# Designing a minibinder for a peptidase domain

A site built largely from β-strands poses a double chemical problem. Its exposed backbone needs hydrogen-bond partners in the proper geometry, while its mix of oily and charged side chains needs suitable neighbours. Here the site belongs to a Peptidase S24/S26A/S26B/S26C domain-containing protein, and the binder has 69 residues. All structures and binding outcomes are computed predictions, with nothing measured experimentally.

Target: MIGDEYTTREVFVDRDYSYDIATWIKGNSMEPTYLNGEVALIRETGFDYDGAVYALVCNGESFIKKVYREATGIRLVSINPTIPDRFFSYEEEPKIIGKVIGHFMPIE

Starting binder: QSKTYTYVNRLFRVGDLEWEVFLPEEIDPAALRRVERFLSHADEKTVQLDFGVRNGNYLVSVTATRIPR

Computed backbone of the complex, before any changes:
């Protein structure tokens, strides 16, 4: 049994923002809006609107991207224009985790 | 602005997958449900997930490692 004391990434979040989970933004694909090392705050909703930023998983990979629903799958669009779109067919069973409703660079 | 937590490993079974989850011992029941819901999105190709979960007014880190069958 491991009961060691640890410092974790704790951030006081205003109660007016209703998020469920968070993830860390990796890389530059969502620059300039989302920066490497930021925390993304995610509300676990279904897919509501094309073009909103979602967290999703597919084929063991996770993504934070703008998502557009198409007839045969979803298109993942980076804010950074140098990064090409990604497409997943519905047969690949992409899973929308939720909508990104906030982001911030953690202090410390 | 920071809080120190004692972390423990707990075994979670979510759908067909089993996880060893490293998370705060004093995690709230609502936060535990958020952990389980997040794990429900993973498939058999996922080996490890590092994420945060809302625990009251705090965001706490969680590491989940899949246990092979």
């Amino acid at each position: 049994m491991i009961g060691d004391e640890y410092t974790t990434r704790e951030v006081f979040v205003d109660r007016d923002y209703s998020y469920d989970i968070a993830t860390w933004i990796k890389g530059n694909s969502m620059e300039p809006t989302y920066l490497n090392g930021e925390v993304a705050l995610i509300r676990e909703t279904g897919f509501d609107y094309d073009g909103a930023v979602y967290a999703l998983v597919c084929n063991g990979e996770s993504f934070i991207k703008k998502v557009y629903r198409e007839a045969t799958g979803i298109r993942l669009v980076s804010i950074n224009p140098t990064i090409p779109d990604r497409f997943f067919s519905y047969e690949e069973e992409p899973k929308i985790i939720g909508k990104v409703i906030g982001h911030f660079m953690p202090i410390e | 602005q920071s809080k120190t937590y004692t972390y423990v490993n707990r075994l979670f079974r979510v759908g067909d997958l089993e996880w060893e989850v490293f998370l705060p011992e004093e995690i709230d029941p609502a936060a535990l449900r958020r952990v389980e819901r997040f794990l429900s999105h993973a498939d058999e190709k996922t080996v490890q997930l590092d994420f945060g979960v809302r625990n009251g007014n705090y965001l706490v880190s969680v590491t989940a490692t899949r246990i092979p069958r």

Each design adds mutations to the parent, meaning the best design so far, and is compared with it. Residues belong to the binder unless identified as the target's.

## The strands and their flanking loops

Q: L59 pairs its backbone with target V11 and rests against target Y19 and A22. Q1 and T6 only graze the target, and N9 makes no lasting contact. Assume Q1Y/T6H/N9F/L59F is introduced. Is binding predicted to drop?

A: Yes, it is predicted to drop sharply, and no reliable complex emerges. A rigid ring may fit poorly in leucine's place, but the other mutations could share the blame.

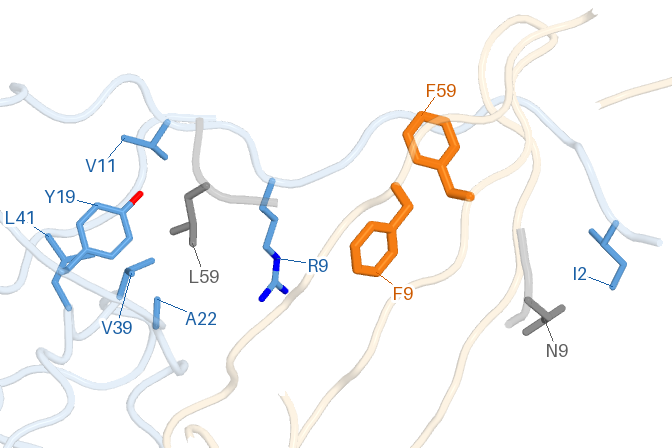
L59F and N9F overlaid on the parent's pose near target V11, Y19 and A22, with old side chains gray, new ones orange and target residues blue. Throughout, dashed lines are the polar contacts of just the one model drawn; the text follows the consensus of the predictions, so the two can differ.

Q: R54 lies against target Y19 and D20 and hydrogen-bonds to their backbones, while T6 is peripheral. Would T6S/R54Y tighten or loosen the grip?

A: Loosen it greatly, the prediction says, leaving the binder's placement uncertain. Tyrosine may be unable to reproduce arginine's flexible reach toward the target backbone.

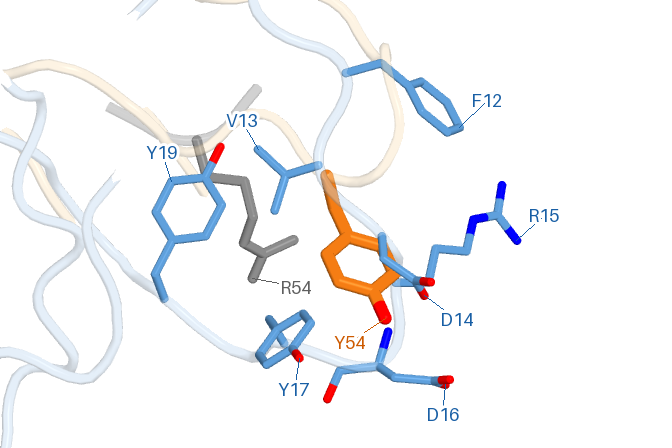
R54Y overlaid on the parent's pose, near target R15, Y17 and Y19.

Q: K45 brushes target N59 and G60, and F51 brushes target A22. Can you tell whether binding gets worse or better with K45E/F51Y?

A: Much worse, by prediction, with no dependable binding arrangement. Such faint contacts do not explain so large a loss.

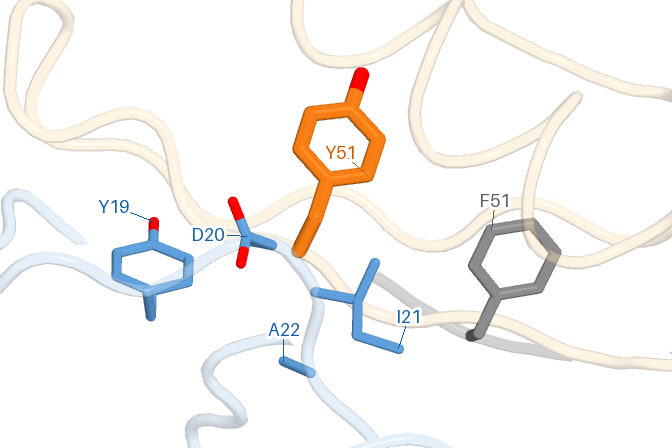
F51Y overlaid on the parent's pose, beside target I21 and A22.

Q: Y7, on the first strand, pairs with the backbone of target D4 and leans on target Y6 and T8. K45 skims a target loop. Does Y7Q/K45R leave binding unchanged?

A: No, predicted binding goes down, and the new contacts cannot be assigned. Since K45R preserves charge, losing the aromatic ring is the likelier cause.

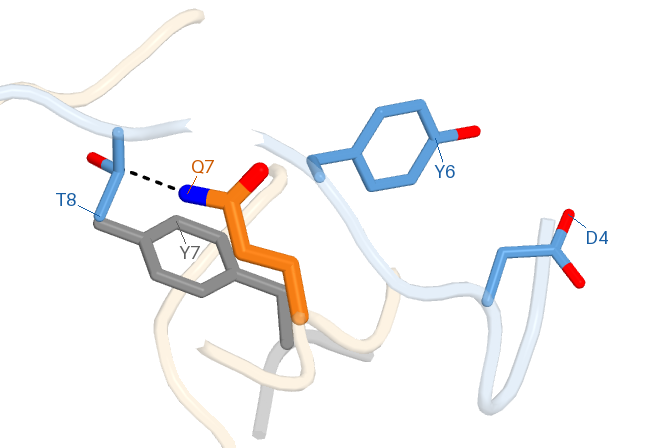
Y7Q with target D4, Y6 and T8.

Q: S2 grazes target E10, to which K3 makes a backbone hydrogen bond. H41 touches target I97, and G52 pairs with target A22. What do you predict S2R/K3E/H41D/G52S does to engagement?

A: Much weaker engagement is expected, without a settled pose. Aspartate may be uncomfortable beside oily isoleucine, and serine may crowd the strand pairing.

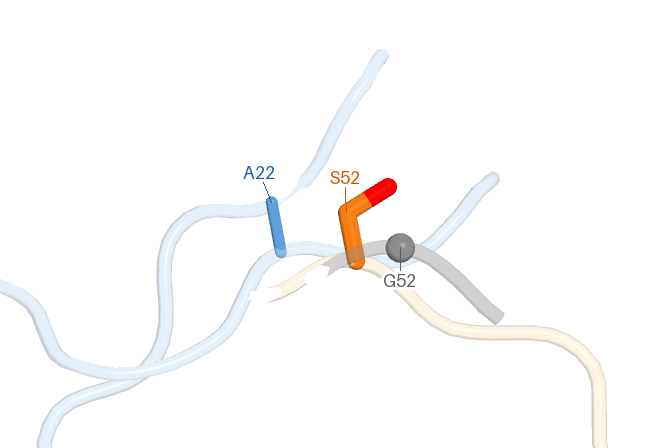
G52S with target A22.

## The helix and the loops

Q: On the helix, R37 forms a salt bridge with target E44. In a loop, N57 contacts target F12 and the backbone of target V13. Does R37L/N57D disrupt association?

A: Yes, modelled association weakens. L37 still touches target E44 but cannot pair charges with it, and D57 merely grazes target E10. New hydrogen bonds from K3, H41 and D43 apparently fail to offset these losses and that of the bond from R54 to target Y19.

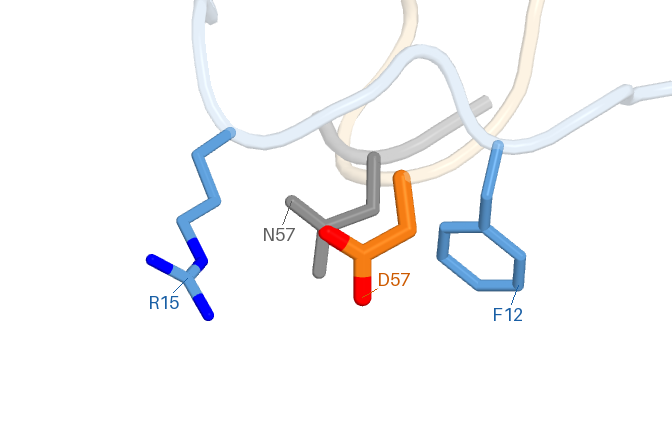
N57D with target F12 and R15.

Q: G52, N57 and L59 bond to the backbones of target A22, V13 and V11 respectively, while D43 skims target N59 and G60. Assume D43T/G52I/N57W/L59V is introduced. Is binding predicted to drop?

A: Yes, a steep drop is predicted, and the binder finds no clear seat. Backbone bonds need room for the attached side chains, so the added bulk at 52 and 57 may obstruct them.

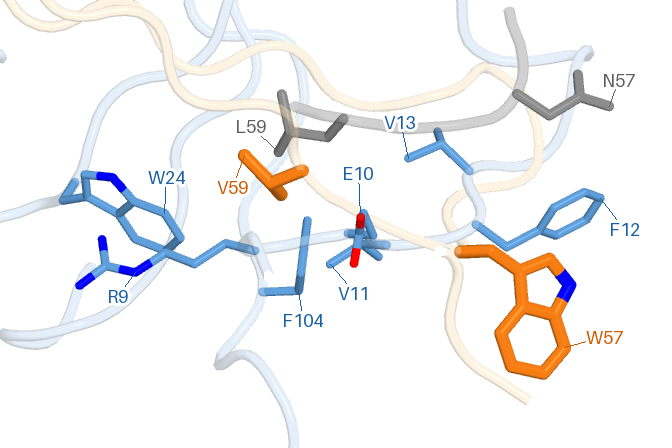
L59V and N57W overlaid on the parent's pose, near target V11, F12 and V13.

Q: F22, on the second strand, rests on target Y6, and A42, just past the helix, has no stable partner. Would F22R/A42Y tighten or loosen the grip?

A: Tighten it greatly, by prediction, and this design becomes the parent. R22 keeps the contact with target Y6, hydrogen-bonds to it and forms a salt bridge with target D4. Y42 reaches target V57 and I97, nonpolar surface that alanine is probably too short to cover. The F38 backbone also bonds to target E44. Either mutation, or both, could drive the gain.

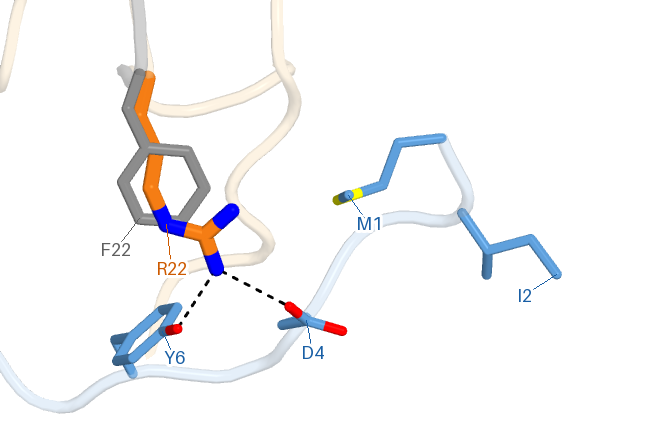
F22R with target I2, D4 and Y6.

Q: R34 forms a salt bridge with target D20, H41 meets target I97, and Y58 meets target E10. K3 now touches the target only lightly. Does binding get worse or better with K3R/R34Y/H41D/Y58G?

A: Far worse is the prediction, with no trustworthy pose. Plausible costs include the lost charge pair, an acid beside nonpolar surface and a floppy glycine within a strand.

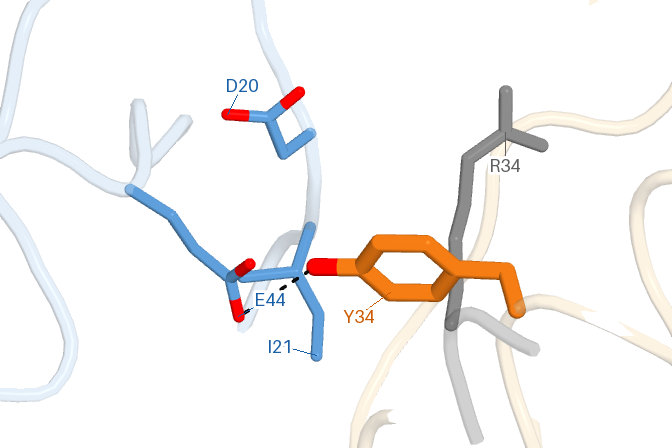
R34Y with target D20, I21 and E44.

Q: R22 engages target D4 and Y6, while F38 sits against target I21, T23 and I97. Does R22H/F38Y leave binding unchanged?

A: No, computed binding goes down. H22 still touches target Y6 but loses the salt bridge and hydrogen bond. Y38 keeps target I21 and I97, but loses target T23 and the backbone bond to target E44. Histidine's shorter, mostly neutral side chain or a hydroxyl in an oily patch could be responsible.

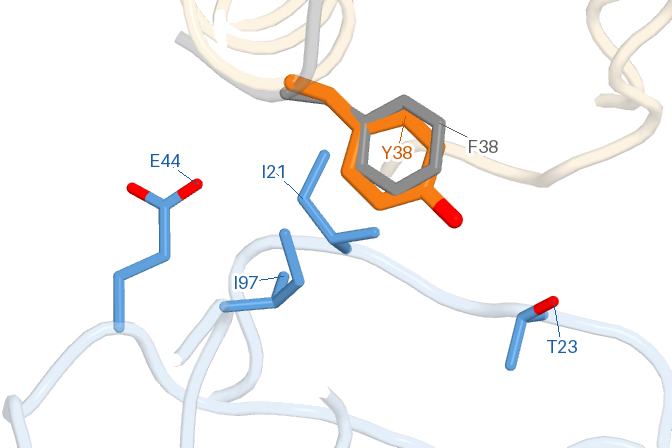
F38Y with target I21, T23, E44 and I97.

## The first strand and the wider binding face

Q: T4 touches target E5. Y5 pairs with the backbone of target Y6, contacts target T8 and hydrogen-bonds to target E10. The binder's F12 and V47 have no steady partners on the target. What do you predict for engagement with T4E/Y5F/F12M/V47T?

A: Stronger engagement is predicted, making this the new parent. E4 forms a salt bridge with target R9, and the strand pairing shifts by two residues: Q1, K3, F5 and Y7 now bond to the backbones of target F12, E10, T8 and Y6. R22 gives up its polar bonds to target D4 and Y6. The longer pairing probably outweighs that loss, though no single mutation can be credited.

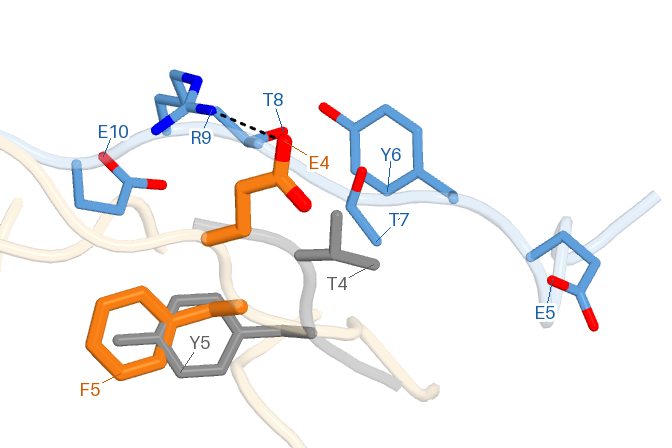
Y5F and T4E along the target segment from E5 to E10.

Q: R37 pairs charges with target E44, F38 covers target I21, T23 and I97, and Y58 now lies on target F12. T6 is marginal. Does T6F/R37S/F38W/Y58E disrupt association?

A: Yes, predicted association suffers badly. S37 offers target E44 only a hydrogen bond, E58 leaves target F12, and F6 finds no partner. W38 contacts target I21, I42 and I97, but Q1 and K3 lose their backbone pairing. The larger ring apparently cannot make up for a frayed strand and a missing salt bridge.

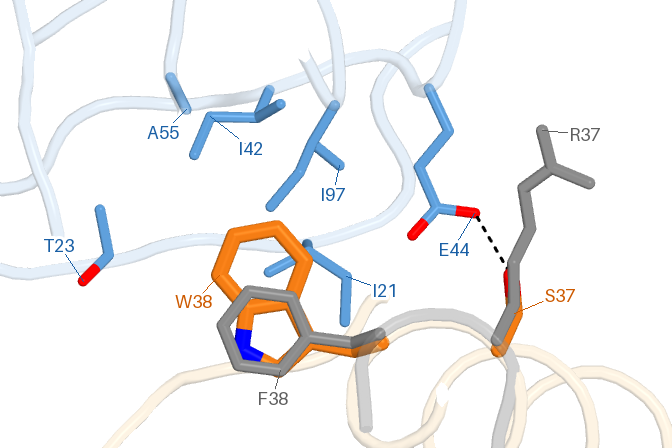
F38W and R37S with target I21, I42, E44 and I97.

Q: Y7 contacts target Y6, T8 and E10. R34 and R37 bridge to target D20 and E44, and L59 pairs with target V11 beside target Y19 and A22. Assume Y7R/R34K/R37K/L59M is introduced. Is binding predicted to drop?

A: Yes, it is predicted to drop. R7 only skims the target, and F5 loses its backbone bond. K34 keeps its salt bridge, whereas K37 does not. M59 touches target V11, A22 and V39 without the backbone pairing. This suggests that preserving charge or oiliness need not preserve geometry.

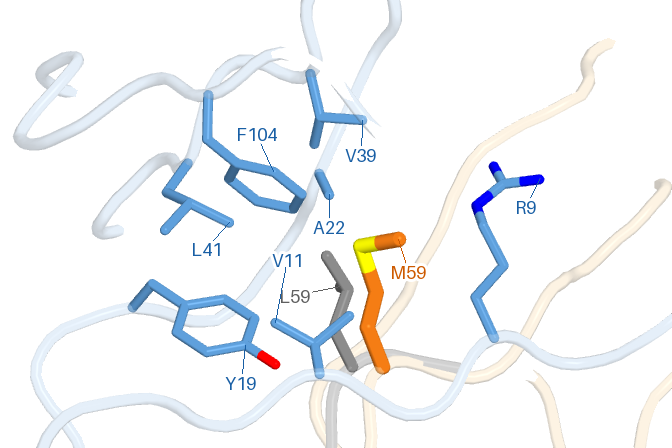
L59M with target V11, Y19, A22 and V39.

Q: E4 pairs with target R9, and R22 now just brushes the target. N57 and L59 hold the backbones of target V13 and V11. Would E4S/R22F/N57H/L59F tighten or loosen the grip?

A: Loosen it greatly, as modelled, with no convincing complex. Serine cannot keep the salt bridge, and phenylalanine at 59 is again a suspect, although it is never tested alone.

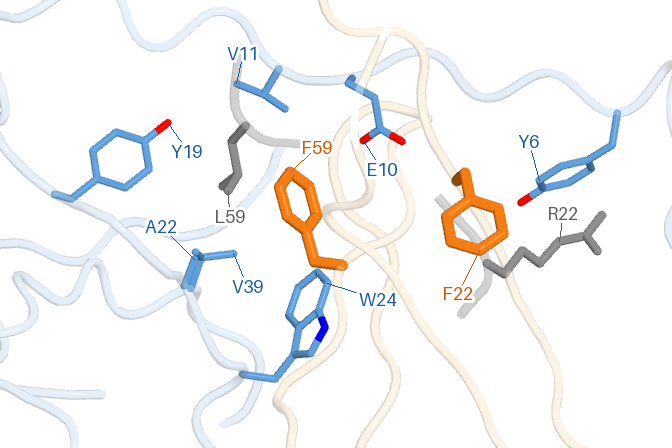
R22F and L59F overlaid on the parent's pose, near target Y6, V11, Y19 and A22.

## Around the third strand

Q: V53 rests on target I21, K45 now meets target N59, and R37 bridges to target E44. N9 remains unengaged. Can you tell whether binding gets worse or better with N9H/R37M/K45L/V53L?

A: Much worse, according to the prediction, and the pose is unresolved. Removing the positive partner of target E44 is a plausible cause, consistent with the other replacements of R37.

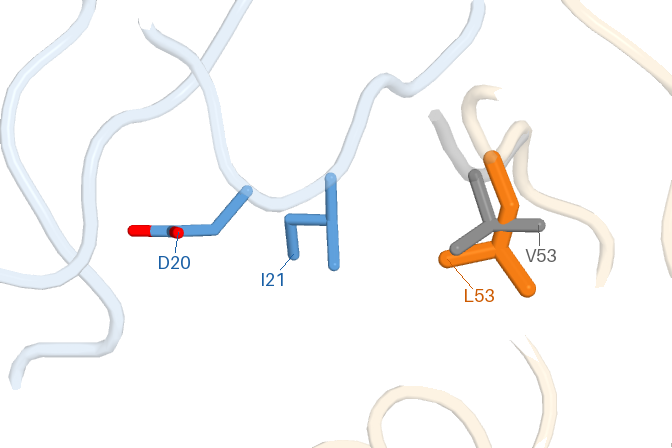
V53L with target D20 and I21.

Q: S2 hydrogen-bonds to target R9, and R54 to the backbones of target Y19 and D20. D50 grazes target W24, and V60 touches target E10. Does S2Y/D50L/R54L/V60Y leave binding unchanged?

A: No, predicted binding falls steeply. L50, L54 and Y60 contact target W24, Y19 and E10 respectively, but the hydrogen bonds at 2 and 54 vanish, as does the pairing of K3, F5 and Y7. Extra nonpolar contact seems a poor exchange for that network.

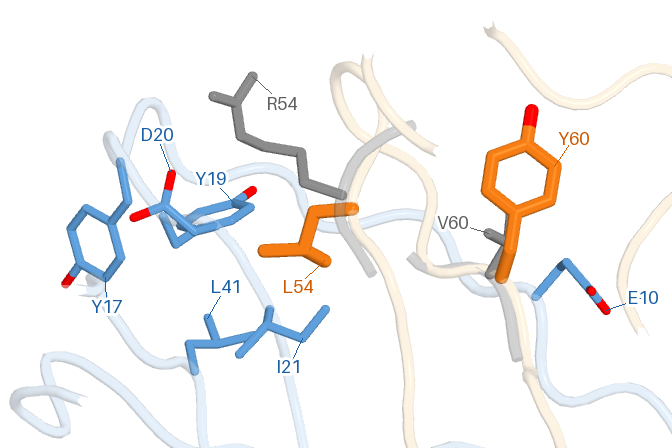
R54L and V60Y with target E10, Y19 and D20.

Q: F38 and F51 both touch target I21, while G52 and R54 pair with target A22 and D20. What consequence do you predict for engagement with F38Q/F51Y/G52I/R54W?

A: Far weaker engagement is expected, with no well-defined placement. Glutamine probably suits the oily patch poorly, and bulky replacements may push the paired strands apart.

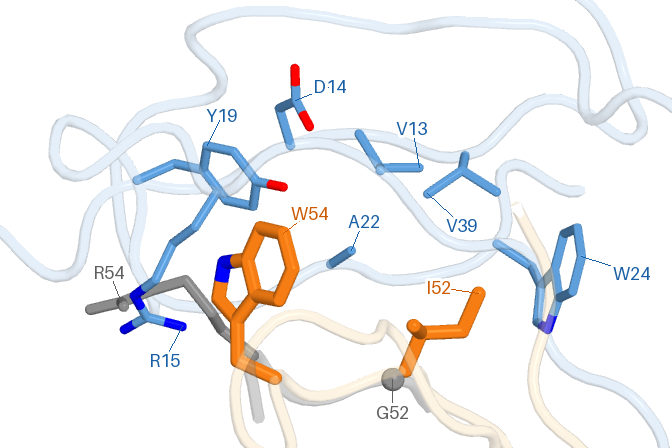
R54W and G52I overlaid on the parent's pose, near target Y19, A22 and W24.

## The whole interface

The best design carries T4E/Y5F/F12M/F22R/A42Y/V47T. It is predicted to bind far better than the starting binder, and its interface is modelled with confidence.

Final binder: QSKEFTYVNRLMRVGDLEWEVRLPEEIDPAALRRVERFLSHYDEKTTQLDFGVRNGNYLVSVTATRIPR

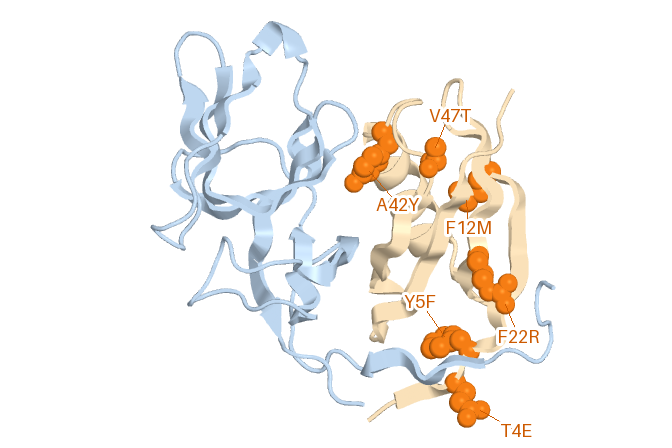
The final complex, with the target pale blue, the binder pale orange and side chains that differ from the start shown as orange spheres.

The predictions favor a binder that extends the target's backbone hydrogen bonding. Q1, K3, F5 and Y7 run along the target from F12 to Y6, G52 and R54 pair with target A22 and D20, and N57 and L59 hold target V13 and V11. The preferred side chains here appear to be an aromatic at 7, glycine at 52, arginine at 54, asparagine at 57 and leucine at 59.

Around that framework, the predictions favor an acid at 4 for target R9, a positive charge at 34 for target D20 and arginine at 37 for target E44. The rings of F38, H41 and Y42 cover the nonpolar surface of target I21, V57 and I97. R22 ends up at the margin, so its earlier salt bridge appears dispensable.

Because the mutations come in groups, each preference is an inference. With that caution, the predictions argue against bulk at 52, phenylalanine at 59, an acid at 41, added polarity at 38 and any gain in side-chain contact that costs the strands their pairing.